# Mutating a minibinder against a SnoaL-like protein

The target is a SnoaL-like domain-containing protein from Actinomycetes, and the binder has 63 residues. Every structure and outcome here is computed rather than measured in a laboratory.

Target sequence: MQPTMVSGVPADYLHAINAGDLDAAVACFADDGYVNDARREFLGTAAVRRWIAKEMVGDHVRIDVREVLEHHGDLIIRGAYDGTFDKTNLPAELILTSYVSVRDEKIVSLVIIFTQPADY

Starting binder: MQSPDEILKSLEENPGGFSFYQLDYLYLQYEIKLLSLPKDDKEYKKIKKIQKLIEIIIFIFYP

Backbone model:
């Protein structure tokens, strides 16, 4: 069984978000870093900073890691998201899946979506 | 979860009061529900209308 711990720059990002540290969170991304948040795209430092400031730090988001899969430095992280955002009609736990790609110790791509496992 | 009529009313009356997480989650749940409905069903058409409104609200408030 793979460890459930996250290390390296993805862990730095999660720590920065959980600490509400905007500058530290933005610093985790490459200059041309990319975020796709449920089909909304943010490319480059300025766009990524605005997204983090408004929707992560601004909503006081905290992410509790529930599952981590690693393949060649790319990560799939399932985490429970909480924050000050309105939760009406949301499930009791908001589990989101993040697909994180790292190059040269920077996040180059972060994709966040709802997923569910397939049953076979 | 609230009914489609309740959700539509809330979206029309207070579009800025929804978090992105609420909007995205509702959209996904409605995609799933549409899989069980014929395209000419009144409920199918109502849900598509709600999804269009959600898309507009996301565009306005979460560009």
């Amino acid at each position: 069984m793979q460890p459930t711990m996250v290390s390296g720059v993805p862990a730095d990002y999660l720590h920065a978000i959980n600490a509400g540290d905007l500058d530290a969170a933005v610093a985790c991304f490459a200059d041309d870093g990319y975020v796709n948040d449920a089909r909304r795209e943010f490319l480059g430092t300025a766009a990524v900073r605005r997204w983090i400031a408004k929707e992560m730090v601004g909503d006081h988001v905290r992410i509790d890691v529930r599952e981590v899969l690693e393949h060649h430095g790319d990560l799939i992280i399932r985490g429970a998201y909480d924050g000050t955002f309105d939760k009406t009609n949301l499930p009791a736990e908001l589990i989101l899946t993040s697909y994180v790609s790292v190059r040269d110790e920077k996040i180059v791509s972060l994709v966040i979506i709802f997923t569910q496992p397939a049953d076979y | 979860m609230q009914s489609p009529d309740e959700i539509l009313k809330s979206l029309e009356e207070n579009p800025g009061g929804f978090s992105f997480y609420q909007l995205d989650y509702l959209y996904l749940q409605y995609e799933i529900k549409l899989l069980s409905l014929p395209k000419d069903d009144k409920e199918y058409k109502k849900i598509k209308k709600i999804q269009k409104l959600i898309e507009i609200i996301i565009f306005i408030f979460y560009p």

The starting design rests mainly on its second helix, where F20, Y21, Q22, Y25 and L28 face the target. Their partners include the target's A38 and R40, its loop from F85 to P91, and its strand residues L94, L96 and F114. The binder's N-terminus touches target N89, while F61 and Y62, at the other end, reach target R40, K54 and E55.

## Trial 1: F20S

Adding F20S to the binder should make predicted binding much tighter. The phenylalanine, on helix 2, lies against target A38 and R40, whereas serine hydrogen-bonds to target E55. Neighbouring Y21 gives up target L90 and L96 but gains D59, V61 and a hydrogen bond to the E55 backbone. A small hydroxyl side chain probably suits this charged spot and lets Y21 reseat. This design becomes the current lead.

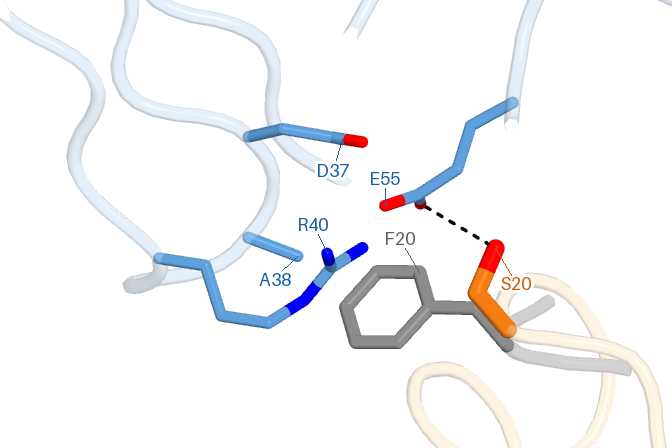
F20S beside target D37, A38, R40 and E55, with the old side chain gray, the new one orange and target residues blue. The close-ups each come from a single predicted structure, whose polar contacts are dashed; the text counts only contacts that most of the models share.

## Trial 2: S19V+Y62W

Predicted binding, given S19V+Y62W, drops sharply. In the current lead, loop residue S19 only grazes target F85 and D86, and Y62 rests on target K54 and E55. The mutant cannot be placed on the target with confidence, so there are no new contacts to explain the loss or pin it on either larger side chain. Neither is kept.

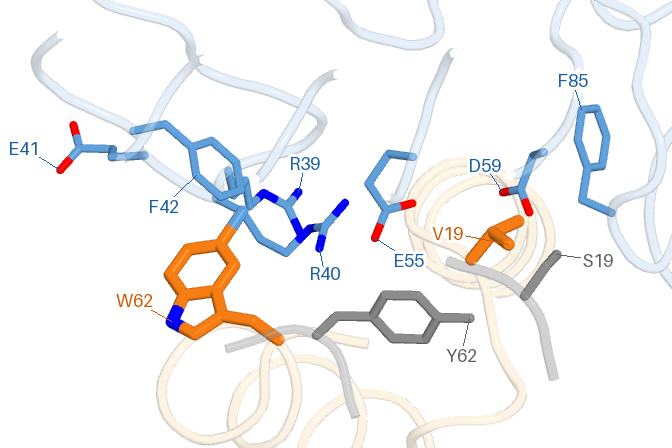
S19V+Y62W with target residues including R40, E55 and F85.

## Trial 3: Q2L+Q29M+Y62E

Applied to the current lead, Q2L+Q29M+Y62E is predicted to be strongly detrimental. Leucine at position 2 touches target T88 and keeps the backbone hydrogen bond to N89, but loses the side-chain one. Position 29 has no lasting contact either way. E62 trades ring packing for a salt bridge with target R40, at the price of sitting near the like-charged E55. Either exchange could be costly, and all three mutations are discarded.

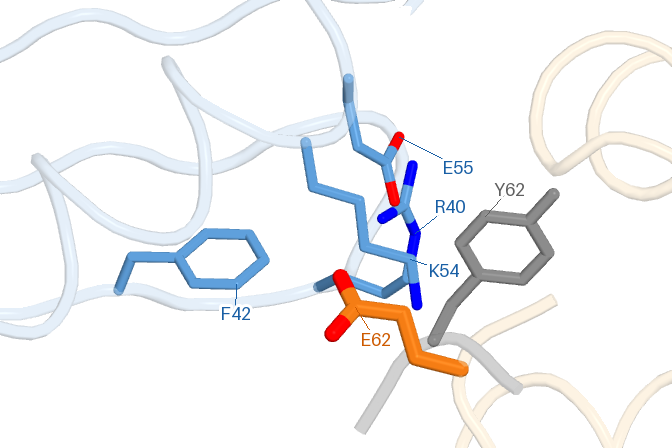
Y62E with target R40, F42, K54 and E55.

## Trial 4: S20E

The expected effect of S20E on affinity is a large loss. Serine's hydrogen bond to target E55 gives way to a carboxylate close to both E55 and D37. The glutamate does pair with target R40, but binder D24 loses its own salt bridge to that arginine. One ion pair thus replaces another while repulsion is added, a likely reason for the result. S20 stays.

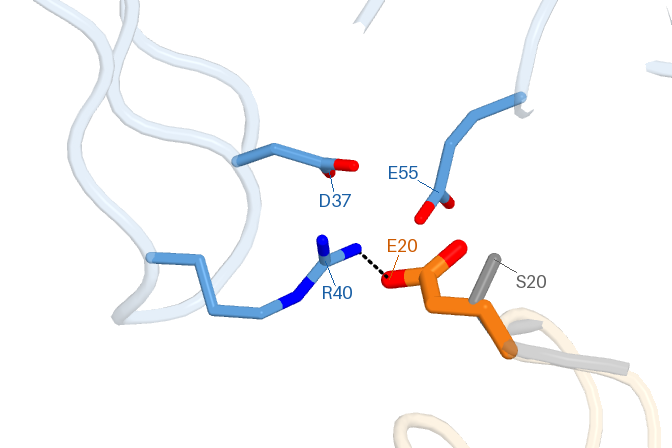
S20E with target D37, R40 and E55.

## Trial 5: I7V+Q22E

With the current lead as the baseline, I7V+Q22E raises predicted affinity. The shorter valine on helix 1 draws back from target N89. On helix 2, position 22 exchanges hydrogen bonds to target D86 and T88 for bonds to the side chain and backbone of N89, although its new charge lies near D86. Binder Y21 also picks up target Y81 and L96. This trial cannot divide the credit, and both mutations are carried forward.

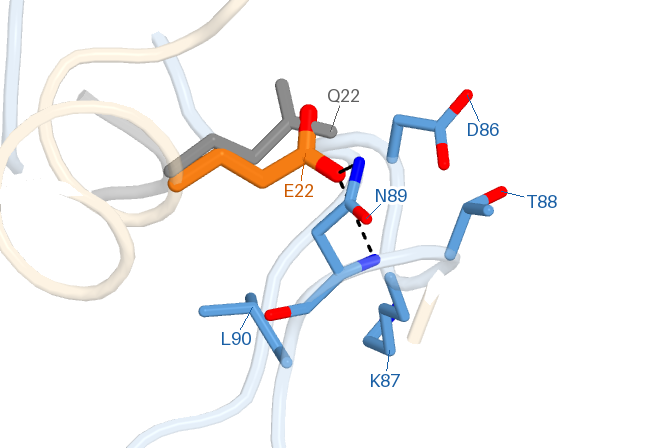
Q22E along the target loop from D86 to L90.

## Trial 6: Y21M

Introducing Y21M should weaken modelled binding greatly. Tyrosine sits among target D59, V61, Y81, F85, L94 and L96 and hydrogen-bonds to the E55 backbone. Methionine keeps F85 and L94 and finds L90 and F114, but loses the rest. A flexible hydrophobic chain apparently cannot replace a broad ring with a polar tip. The current lead keeps Y21.

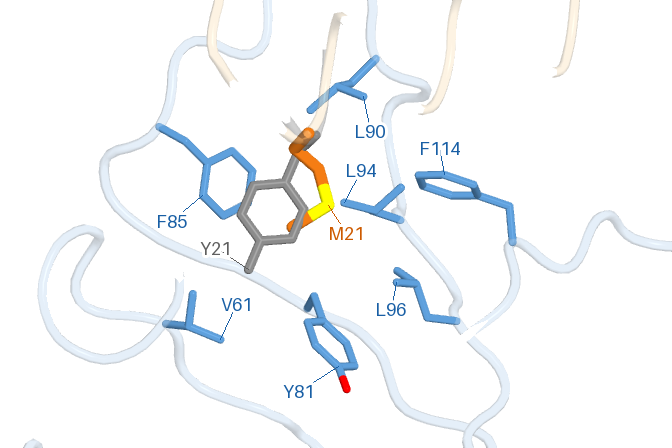
Y21M among target residues including V61, Y81, F85, L94 and L96.

## Trial 7: D24G+I32N

Computed binding, given D24G+I32N, stays about level. Glycine removes a negative charge near target D37, but also most of the packing on A38 and F114. Farther along helix 2, asparagine only brushes target Q116, on which isoleucine rests. Binder Y21 also slips from target V61, Y81 and L96 toward L90. Relief of repulsion may offset the lost packing, and the pair is not adopted.

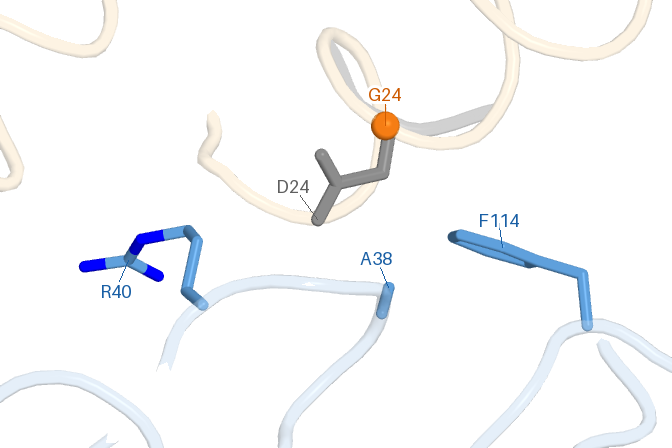
D24G with target A38, R40 and F114.

## Trial 8: F61Y

F61Y is predicted to be roughly neutral for binding. This helix 3 residue hydrogen-bonds to target K54 through its backbone, which either amino acid can do, and the added hydroxyl finds no target partner. F61 remains.

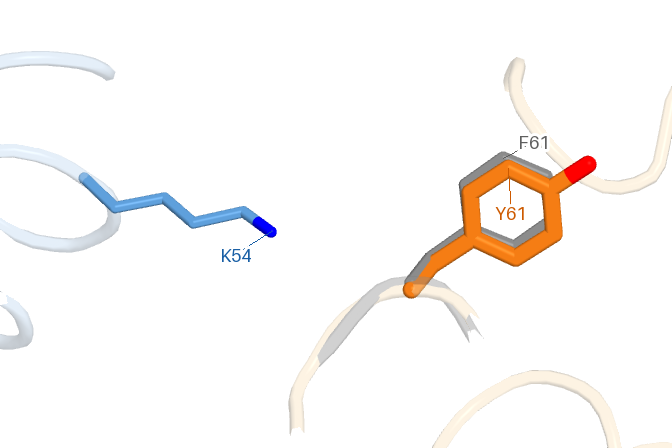
F61Y beside target K54.

## Trial 9: L28D

The expected effect of L28D on affinity is detrimental. Leucine on helix 2 lies against target F114, and aspartate still touches that ring while forming a salt bridge with target R39. Binder Y21, however, loses target Y81 and L96. The ion pair probably does not repay that shift and the placing of a charge against a hydrophobic surface. L28 is retained.

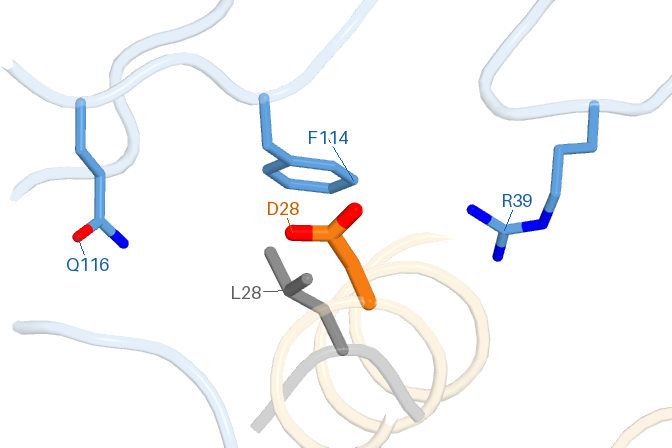
L28D with target R39, F114 and Q116.

## Trial 10: G17S

Relative to the current lead, G17S keeps predicted affinity near baseline. Neither residue at this loop position makes a stable contact with the target, which is consistent with the lack of effect. The mutation is not taken up.

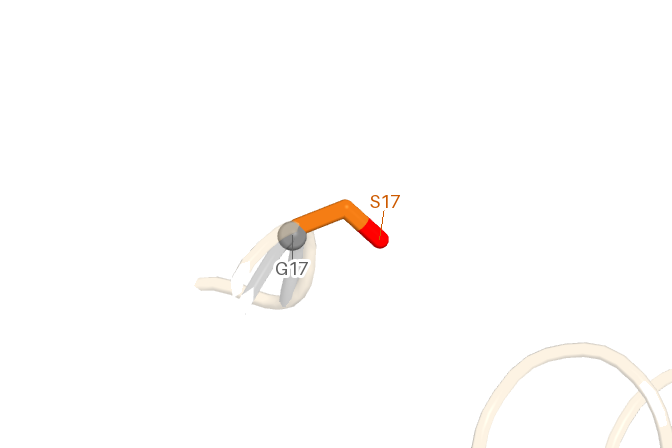
G17S, with no target residue near enough to be drawn.

## Trial 11: Y21E

Putting Y21E into the binder should make predicted binding far weaker. No reliable bound arrangement emerges, so the explanation rests on the tyrosine's surroundings. Glutamate would remove the ring and bring a negative charge into a largely hydrophobic pocket edged by target E55 and D59. Y21 is kept.

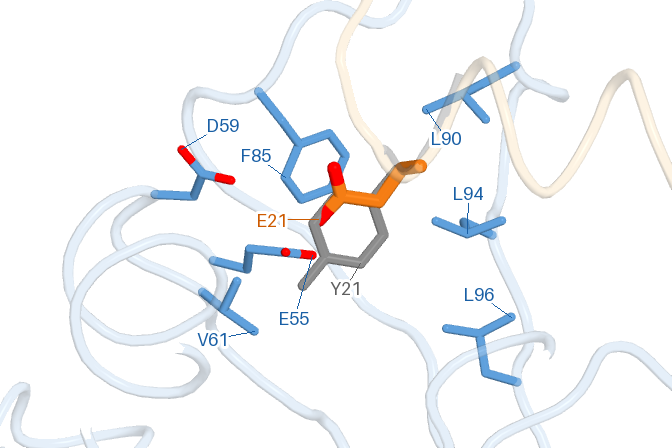
Y21E with target residues including E55, D59, F85 and L94.

## Trial 12: F18H+D24G+Y62F

Modelled binding, given F18H+D24G+Y62F, rises. Loop position 18 loses a faint contact with target N89, and F62 rests on target K54 and E55 as tyrosine does. G24 again sheds some packing along with the charge near target D37. Binder E22 also moves away from target D86, though it loses its bond to the N89 backbone. Less repulsion between acids may explain the gain, but no single mutation can be credited. All three enter the current lead.

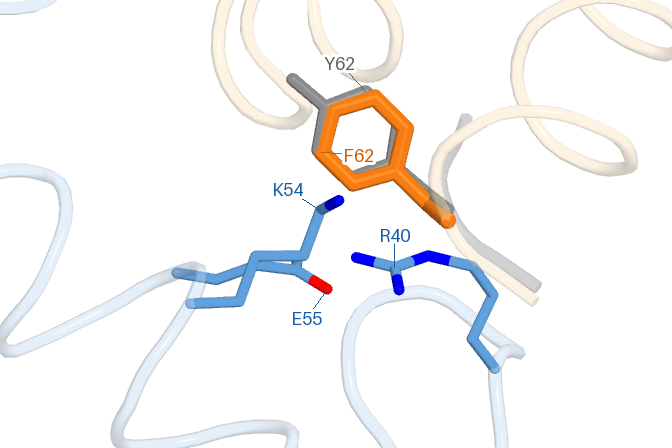
Y62F with target R40, K54 and E55.

## Trial 13: F62Y

Applied to the current lead, the reversion F62Y is predicted to make little difference. Both rings lie on target K54 and E55, and tyrosine adds packing and a backbone hydrogen bond to R40 without clear benefit. The hydroxyl seems dispensable, so Y62F is unlikely to account for the previous gain. F62 stays.

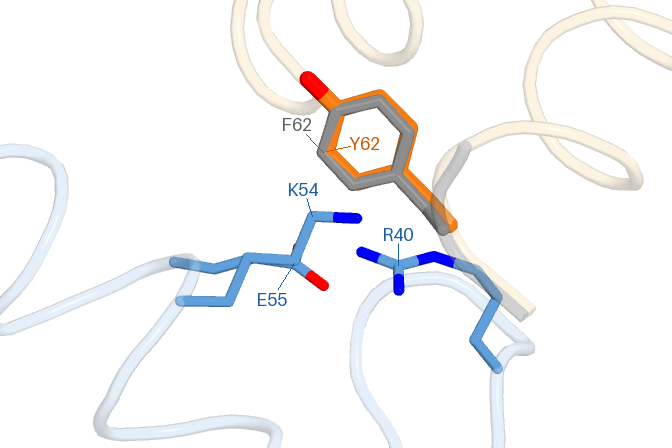
F62Y with target R40, K54 and E55.

## Trial 14: E22Q

The expected effect of E22Q on affinity is unfavourable. Glutamine leaves target N89, hydrogen-bonds again to D86 and T88, and touches L90, while binder E31 gains a salt bridge with target R39. These added contacts do not explain the loss, though the bond to N89 may simply be worth more. The result suggests that Q22E contributes in trial 5, and E22 is retained.

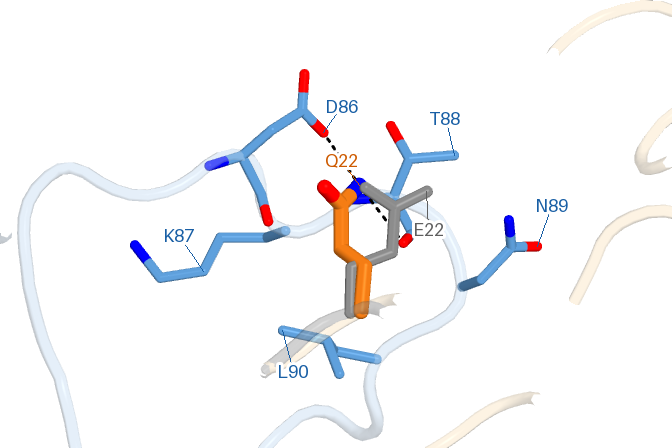
E22Q along the target loop from D86 to L90.

## Trial 15: S20V

Against the current lead, S20V lowers predicted affinity steeply. Valine leans on target R40 and has no hydroxyl to offer E55. Binder Y21 loses packing on target E55 and Y81, and binder E22 comes close to target D86 again. Together with phenylalanine and glutamate, valine suggests that this position needs a small hydrogen-bond donor. S20 stays.

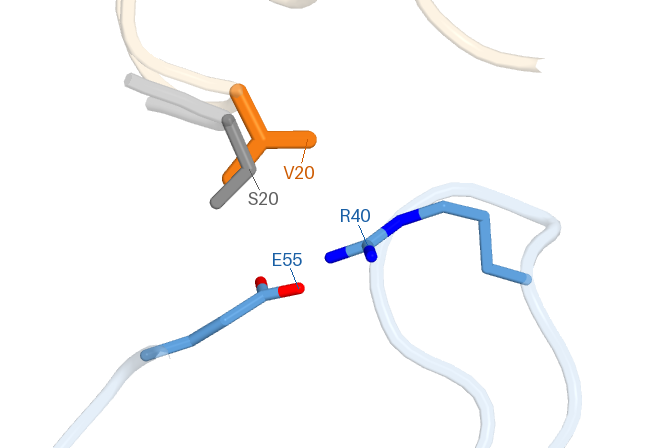
S20V with target R40 and E55.

## Trial 16: I32N

Adding I32N should tighten predicted binding. Isoleucine now only grazes target Q116, while asparagine hydrogen-bonds to it, amide to amide. That bond is absent in trial 7, so the benefit may depend on how the rest of the binder sits. The mutation is kept.

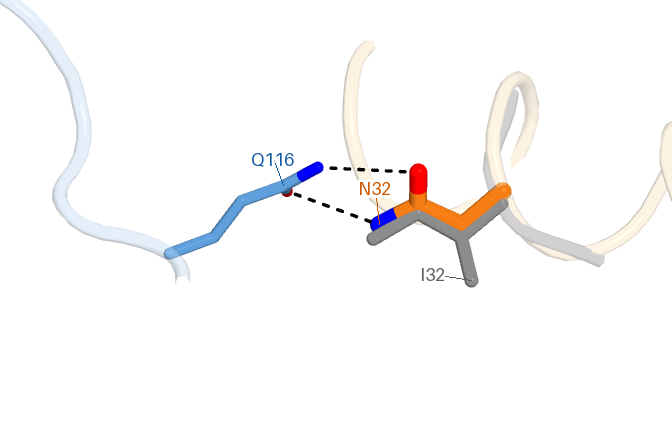
I32N beside target Q116.

## The final design

The best design overall carries I7V+F18H+F20S+Q22E+D24G+I32N+Y62F. It is predicted to bind far better than the starting design, and its interface is modelled with confidence.

Final binder: MQSPDEVLKSLEENPGGHSSYELGYLYLQYENKLLSLPKDDKEYKKIKKIQKLIEIIIFIFFP

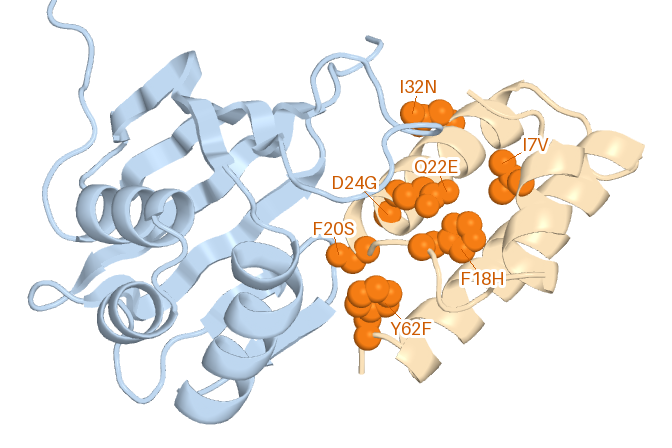
The whole final complex, with the target pale blue, the binder pale orange and the side chains that differ from the start as orange spheres.

## What this target wants

The predictions favor an interface centred on binder positions 20 and 21: a small serine that hydrogen-bonds to target E55, then a tyrosine that fills the pocket formed by V61, Y81, F85, L94 and L96. Farther along the helix, they favor glutamate at 22 for target N89, leucine at 28 against F114, and asparagine at 32 where it can reach Q116. Binder Y25 covers target L90, P91 and F114, and Q2 holds N89, although neither is tested alone. Phenylalanine and tyrosine serve about equally at 61 and 62.

The predictions disfavor hydrophobic or acidic side chains at 20, methionine or glutamate at 21, and aspartate at 28. Acids added near the target's D37 and E55 call for particular caution, since the designs that place them there fare much worse even with a new salt bridge to R40.